How does an antibody grip a surface where greasy side chains lie among charges of both signs? That was the problem posed by a bacterial putative zinc ribbon domain-containing protein, whose largely helical site, edged by loops, mixed aromatic and aliphatic groups with lysines, arginines and glutamates. Every structure here, and every gain, loss or tie, was computed rather than measured.

The target sequence was: MNCESCAIPMPKPEDHGAGDITNKYCKFCAPDGNLRNREEVRQGWIKALMRWEKISIQEAEKKVDEAMPKMPAWRDS

The starting antibody Fv was: VH: EVQLVESGGGLVQPGGSLRLSCAASGFTFGIYAVHWVRQSPGKGLEWVARIEQSSGDTRYADSVKGRFTISADTSKNTAYLQMNSLRAEDTAIYYCSRGDPFLEDIFDYWGQGTLVTVSS VL: DIQMTQSPILLSASVGDRVTITCRASQDVHSFLAWYQQRTNGSPRLLIYSVSTLQSGVPSRFSGSRSGTDFTLTISSLQPEDEADYYCQQDLDDTPTFGAGTKVEIK

Backbone model:
Amino acid sequence: MNCESCAIPMPKPEDHGAGDITNKYCKFCAPDGNLRNREEVRQGWIKALMRWEKISIQEAEKKVDEAMPKMPAWRDS
Amino acid sequence: EVQLVESGGGLVQPGGSLRLSCAASGFTFGIYAVHWVRQSPGKGLEWVARIEQSSGDTRYADSVKGRFTISADTSKNTAYLQMNSLRAEDTAIYYCSRGDPFLEDIFDYWGQGTLVTVSS
Amino acid sequence: DIQMTQSPILLSASVGDRVTITCRASQDVHSFLAWYQQRTNGSPRLLIYSVSTLQSGVPSRFSGSRSGTDFTLTISSLQPEDEADYYCQQDLDDTPTFGAGTKVEIK
Repeated sequence: MNCESCAIPMPKPEDHGAGDITNKYCKFCAPDGNLRNREEVRQGWIKALMRWEKISIQEAEKKVDEAMPKMPAWRDS
Repeated sequence: EVQLVESGGGLVQPGGSLRLSCAASGFTFGIYAVHWVRQSPGKGLEWVARIEQSSGDTRYADSVKGRFTISADTSKNTAYLQMNSLRAEDTAIYYCSRGDPFLEDIFDYWGQGTLVTVSS
Repeated sequence: DIQMTQSPILLSASVGDRVTITCRASQDVHSFLAWYQQRTNGSPRLLIYSVSTLQSGVPSRFSGSRSGTDFTLTISSLQPEDEADYYCQQDLDDTPTFGAGTKVEIK
């Protein structure tokens, strides 16, 4: 199962928001179980891609801005 | 209820050592990063070190690399800064601060600070 | 390292005045900019992160904005308790850096 906000895989209960395996959002996007606001998710996702993929901020912003509007959490809001 | 309390500051001669402690309460300590930030007369605020507790990853400012070591003991809700080979320019108030594990280097809560004076 | 240049160094204003503090980054830091307040004998306090998002408990008279590499902190109606030093801070790269600060005094 993947986070419906940022697409990160959530194979274990602790990967889900508030450790709740029924939560559609990950521990980063919903640390207390409730989804963070859009700008917080955007900022955190950009920083995570820069770190994990070792890419520039320009590349990370482009990837996030292309992917984020397609995610279930963000595509209709 | 989030609290960070620094201790261990004092007067030390150049070349000496000190160990600072940061006691945390009011939040789940082990999921947050801990930072040390110092403030000196005339220099303002300067980031010193970070520990990401879940991975154990550390980062240091170039000015302290090789001399300072940041660590954390999650069972005691305490972070530490071991400062070796101290210099006059290390004289400052040392703050510990909390970092969100996702937003990283935003310092949302700060302790009261502990003064370190390096003087002959 | 990314240098953060604040202006003015010292600002003297009356209660009720609109106060503007500027911070310039030496390179593009996008939205990764925060503002802190430090009152005399106090610790720094987070006011604003991500350019314009108010931290919980911060009065709405504080606001932030960006134009390219120039960032602005505004206090819409200065209050006595706003007498403090103000710092900007970038959090884009692996070495967070602060501006030198702006002292706001009540005259």

I will mark the binder's heavy and light chains with H: and L:, numbering sequentially along each, and leave target residues bare. At the start, H:F102 in CDR-H3 lay against F28, R36, V41, G44 and W45, flanked by salt bridges from H:D100 to R36 and from H:E104 to R51. L:F32 covered Q43, I46, K47 and I57, while L:Y49 hydrogen-bonded to E40.

The first design, H:I31F in CDR-H1, was predicted to enhance affinity over the start. The isoleucine had made no lasting contact, whereas the phenylalanine reached P31 in a target loop. Aromatic rings sit well against proline, which may explain the gain. This became the current lead.

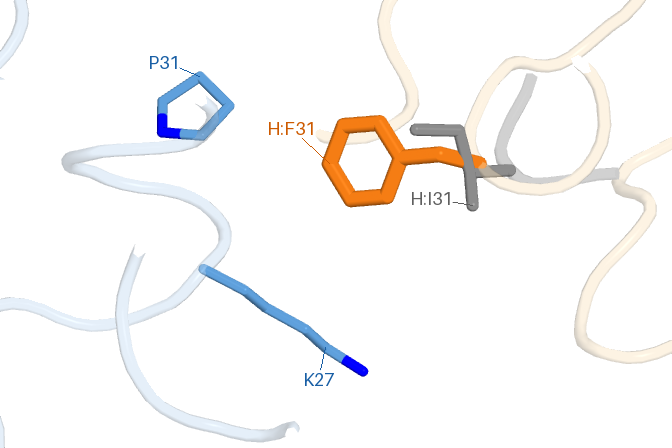
H:I31F is shown near K27 and P31, with the old side chain gray, the new one orange and target residues blue. Throughout, dashed lines are the polar contacts of just the one model drawn; the description keeps to bonds found in a majority of the models.

For H:P101I, in CDR-H3, predicted affinity went down. The proline had only grazed F28, and isoleucine pressed against it, but H:F31 lost its hold on P31. In this setting, one contact may have come at the price of a better one. The proline stayed.

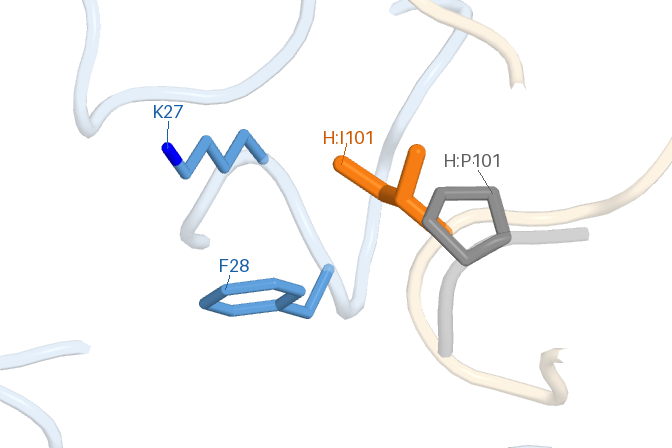
H:P101I is shown with target residues K27 and F28.

The L:T53K design, in CDR-L2, was expected to bind worse than the current lead. Threonine had skimmed N37 and E39. A lysine near a glutamate might look attractive, but the complex could not be placed reliably, so no contacts explained the loss. The edit was dropped.

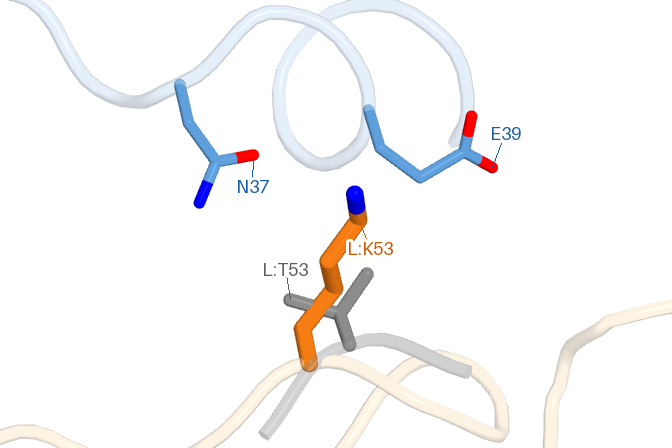
L:T53K is shown with target residues N37 and E39.

The computed affinity with H:D100Y trailed far behind that of the current lead. Aspartate had paired with the positive charge of R36, and the tyrosine design gave no trustworthy structure. Trading that salt bridge for a bulky neutral ring was a likely cause, and the aspartate was kept.

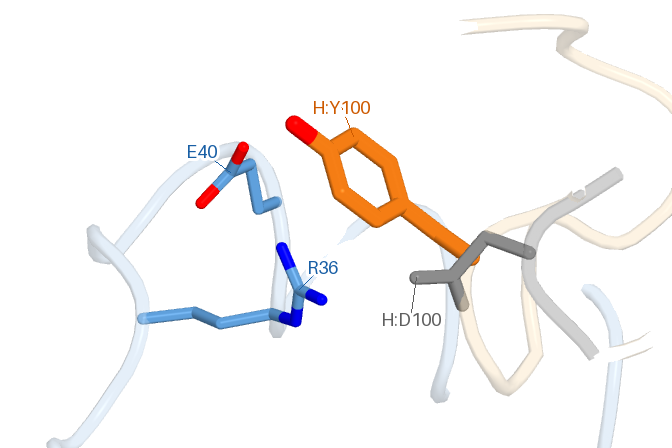
H:D100Y is shown with target residues R36 and E40.

In CDR-L1, L:H30R raised predicted binding. Histidine had touched I57, Q58 and E61, with a hydrogen bond to E61. Arginine kept I57 and formed a salt bridge with E61, suggesting that a full positive charge suited this spot. Elsewhere, H:F31 moved from P31 to F28, H:P101 settled against F28, L:F32 left I46, and H:R50 came close to the like-charged R51. This became the current lead.

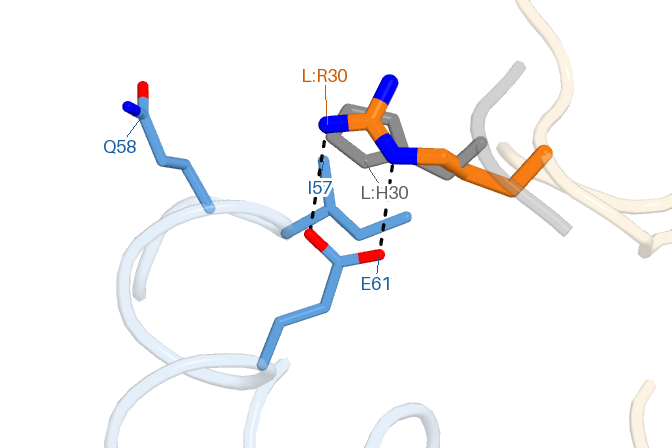
L:H30R is shown with target residues I57, Q58 and E61.

The calculation estimated that L:R30Q diminished binding. Glutamine still lay against I57 but no longer engaged E61. H:F31 regained P31 and H:R50 drew away from R51, yet these did not compensate. A long polar side chain apparently could not replace the charge, so arginine stayed.

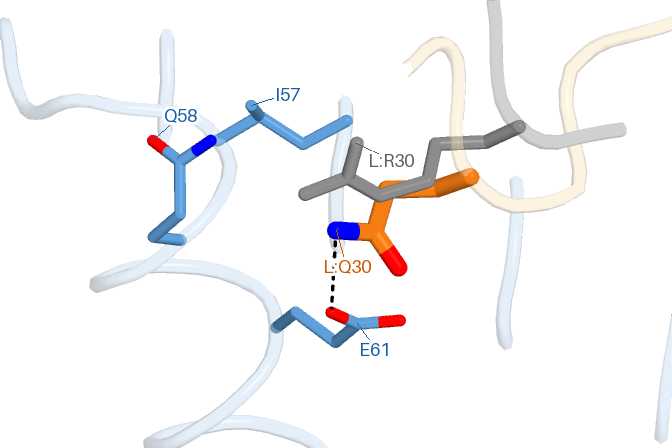
L:R30Q is shown with target residues I57, Q58 and E61.

L:F32Y, compared with the current lead, was predicted to preserve affinity. Both rings rested on Q43 and K47, and the added hydroxyl bonded to the Q43 backbone. Such a bond may only repay the cost of stripping water from its partners. Phenylalanine was retained.

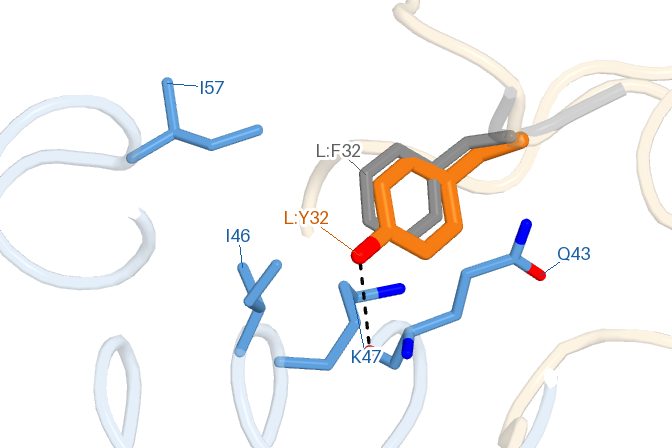
L:F32Y is shown with target residues Q43, I46, K47 and I57.

With H:E104I, predicted affinity went up. In the current lead, this CDR-H3 glutamate had been lying against K47, without its original salt bridge. Isoleucine leaned on R51, which now paired with H:E52 and was no longer close to H:R50. H:F102 also gained A48 and H:L103 gained Q43, although L:R30 lost I57. Arginine offers a hydrocarbon stem as well as a charged tip, and the new arrangement plausibly served both. This became the current lead.

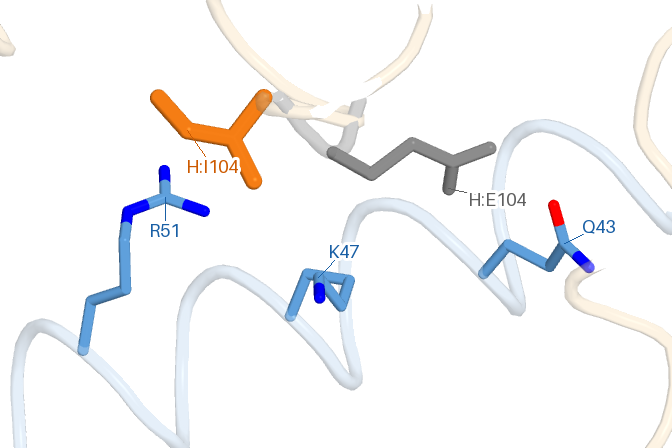
H:E104I is shown with target residues Q43, K47 and R51.

The L:T53I design was expected to bind about equally well. Where threonine had brushed N37, isoleucine rested on E40, and H:L103 picked up G44. Hydrocarbon against an acidic edge perhaps offered little, and the current lead stood.

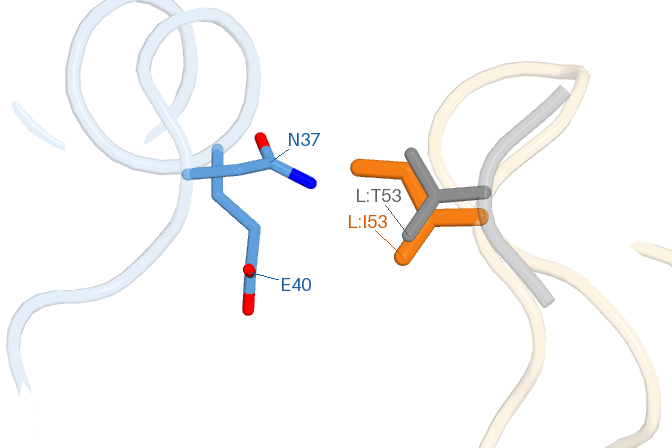
L:T53I is shown with target residues N37 and E40.

The modelled affinity conferred by H:L103F, H:I104D, L:S31N and L:T53I together fell far below that of the current lead. H:F103 exchanged Q43 for F28 and G44, while H:D104 scarcely reached K47 or R51. L:N31 gave up a backbone hydrogen bond with Q43, and L:I53 again met E40. Although H:F102 gained contacts with R51 and W52, the bridge from H:E52 to R51 broke and H:R50 again approached R51. That poorer charge arrangement may have mattered, but no single edit could be blamed. The set was discarded.

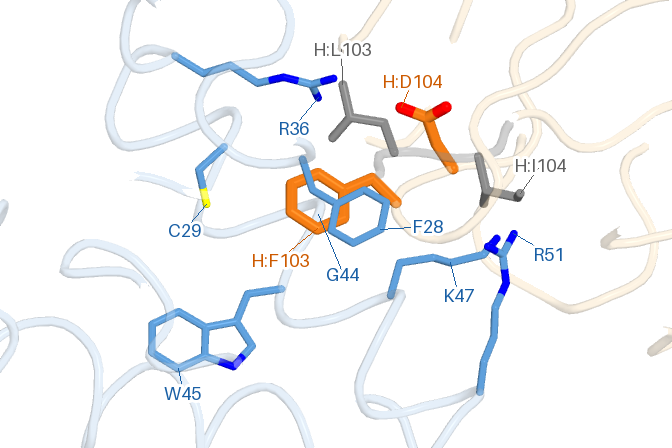
H:L103F and H:I104D are shown with target residues including F28, G44, K47 and R51.

Tried again, now alongside H:I104, L:F32Y kept predicted binding steady. Tyrosine once more bonded to the Q43 backbone, but the ring lost I57, and L:S31 lost its own backbone hydrogen bond with Q43. It looked like an even trade, and phenylalanine stayed.

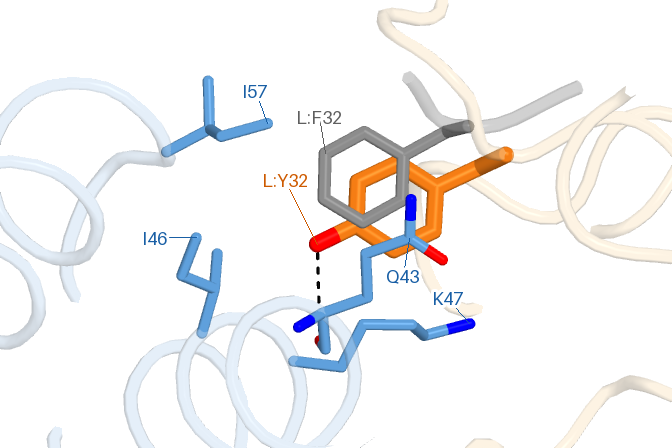
L:F32Y is shown with target residues Q43, I46, K47 and I57.

The calculation estimated that L:S50Y, in CDR-L2, weakened binding. Serine had hydrogen-bonded to Q43. Tyrosine bonded to E39 instead and lay across E39 and Q43, while L:S31 lost its bond with Q43 and H:F31 left F28. The large ring seemed to disturb a close polar fit, and it was not kept.

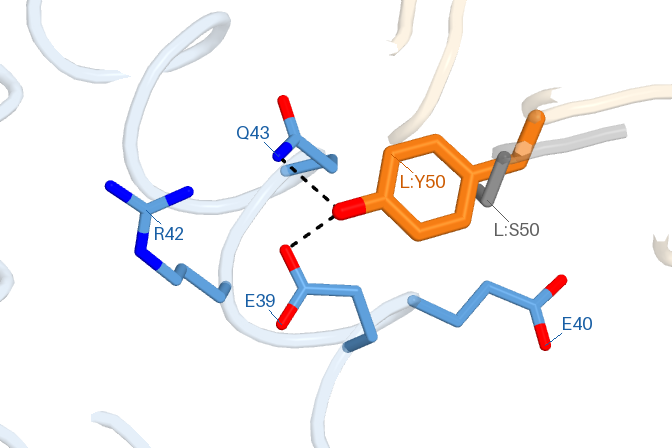
L:S50Y is shown with target residues E39, E40, R42 and Q43.

A design combining H:F102N, L:R30Y, L:D91E and L:L92W was predicted to reduce affinity greatly. In the current lead, H:F102 had nestled among F28, C29, R36, V41, G44, W45 and A48. L:R30 had paired with E61, L:D91 had made a backbone hydrogen bond with K47, and L:L92 had touched I57. No dependable arrangement emerged after the edits. Removing the central ring was a natural suspect, but its effect was not isolated. None of these edits was carried forward.

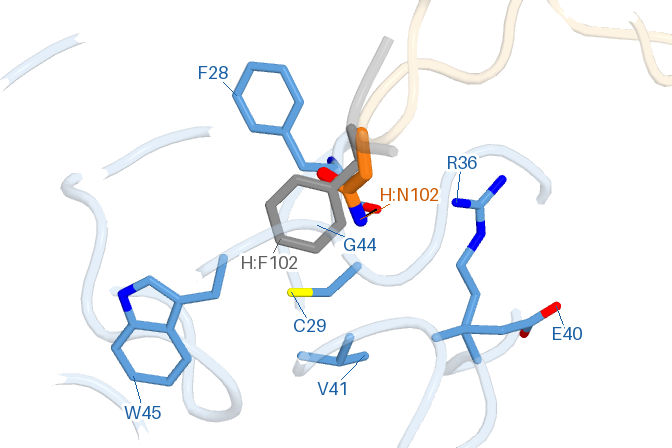
H:F102N is shown with target residues including F28, V41, G44 and W45.

For H:I104Y, predicted affinity went down. Isoleucine had rested on R51, whereas tyrosine found no stable partner. The H:E52 salt bridge and the L:S31 bond with Q43 also disappeared. The position seemed to suit a compact aliphatic group better than a long aromatic one, so isoleucine stayed.

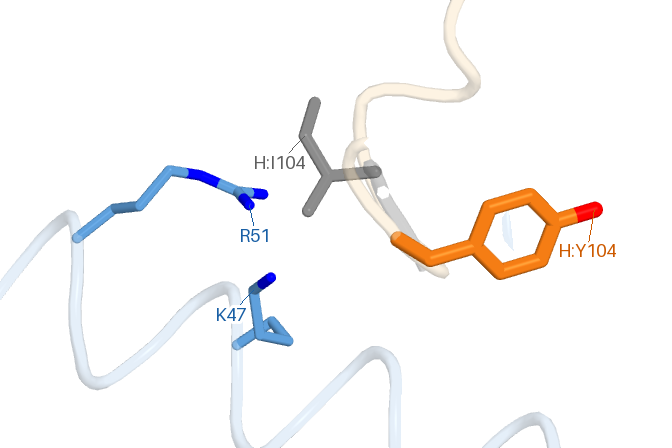
H:I104Y is shown with target residues K47 and R51.

The L:R30H design, restoring the starting residue, was expected to bind worse. Histidine touched I57 and hydrogen-bonded to E61, but the salt bridge was gone. Since histidine is mostly uncharged at neutral pH, this again pointed to the value of charge here. The current lead stood.

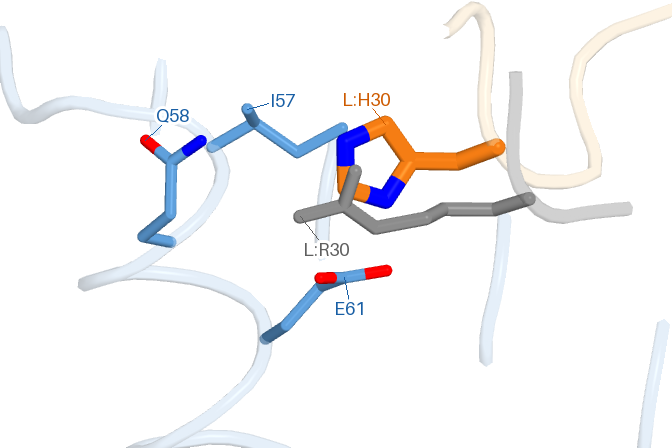
L:R30H is shown with target residues I57, Q58 and E61.

The computed affinity with H:D100G, H:L103D, H:I104F and L:L92Q lagged far behind that of the current lead. H:D100 had bridged to R36, albeit near the like-charged E40, and the other three had rested on Q43, R51 and I57, respectively. The new complex was too uncertain to read. Losing the R36 bridge would fit the H:D100Y result, though any of the edits could have contributed. All were dropped.

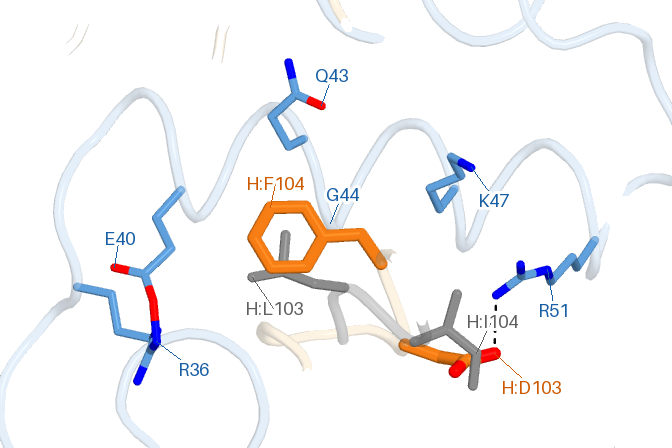
H:I104F and H:L103D are shown with target residues including Q43, G44, K47 and R51.

Together, H:P101I, H:L103N, L:T53I and L:D93S raised predicted binding greatly. H:P101 had touched F28 and made a backbone hydrogen bond with R51, whereas isoleucine spread across K27, F28 and P31. H:N103 lay against K47, where leucine had met Q43. L:I53 only skimmed the target, and L:S93 grazed K47 without the aspartate's backbone hydrogen bond. Meanwhile H:F31 moved from F28 to E14, L:R30 regained I57, and H:F102 let go of C29 and R36.

Recall that H:P101I alone had been unfavorable in an earlier lead, and L:T53I alone neutral. The wider coverage of the target loop may therefore have depended on the surrounding residues, and no single edit could take the credit. All four were kept.

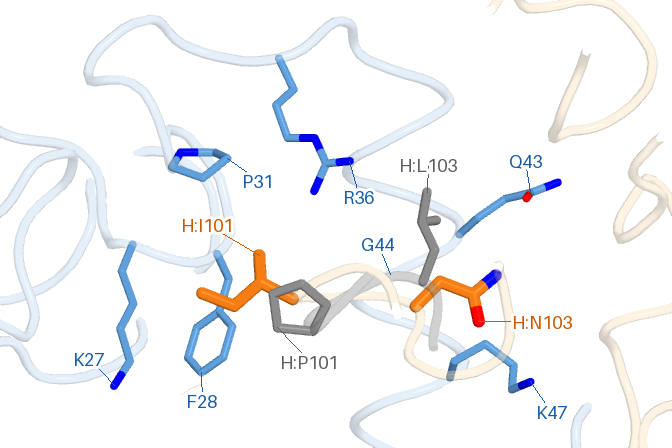
H:P101I and H:L103N are shown with target residues including K27, F28, P31, Q43 and K47.

That design was the best overall, predicted to bind far better than the start. It carried H:I31F, H:P101I, H:L103N, H:E104I, L:H30R, L:T53I and L:D93S.

Its sequence was: VH: EVQLVESGGGLVQPGGSLRLSCAASGFTFGFYAVHWVRQSPGKGLEWVARIEQSSGDTRYADSVKGRFTISADTSKNTAYLQMNSLRAEDTAIYYCSRGDIFNIDIFDYWGQGTLVTVSS VL: DIQMTQSPILLSASVGDRVTITCRASQDVRSFLAWYQQRTNGSPRLLIYSVSILQSGVPSRFSGSRSGTDFTLTISSLQPEDEADYYCQQDLSDTPTFGAGTKVEIK

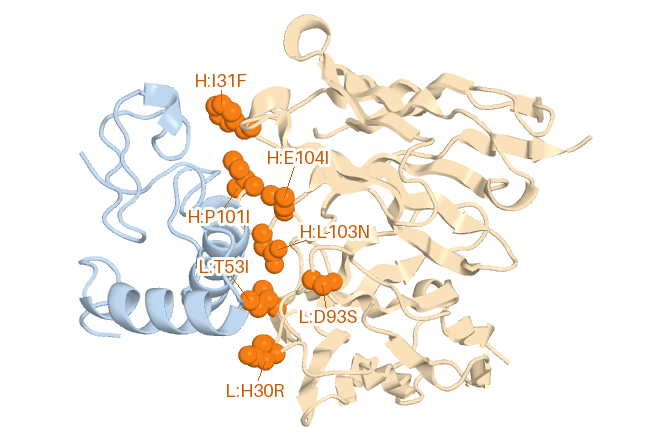
The whole final complex is shown with the target pale blue, the binder pale orange and side chains that differ from the start as orange spheres.

So what did this target want? The predictions favored a hydrophobic CDR-H3 core, with an aromatic H:F102 against F28, V41, G44, W45 and A48, and an aliphatic H:I104 on R51. They favored an aromatic H:F31 beside the target loop, and H:I101 only in the company of other edits. Around that core they favored matched charges: H:D100 with R36 and L:R30 with E61, joined in the best design by H:E52 with R51 and H:D105 with K47, two positions never edited. Near Q43 they preferred a small polar L:S50, and accepted either phenylalanine or tyrosine at L:32.

They disfavored giving up the charge at H:100 or L:30, placing tyrosine at H:104 or L:50, and placing lysine at L:53. An added contact did not by itself mean better predicted binding, so each had to be weighed against what the rest of the interface lost.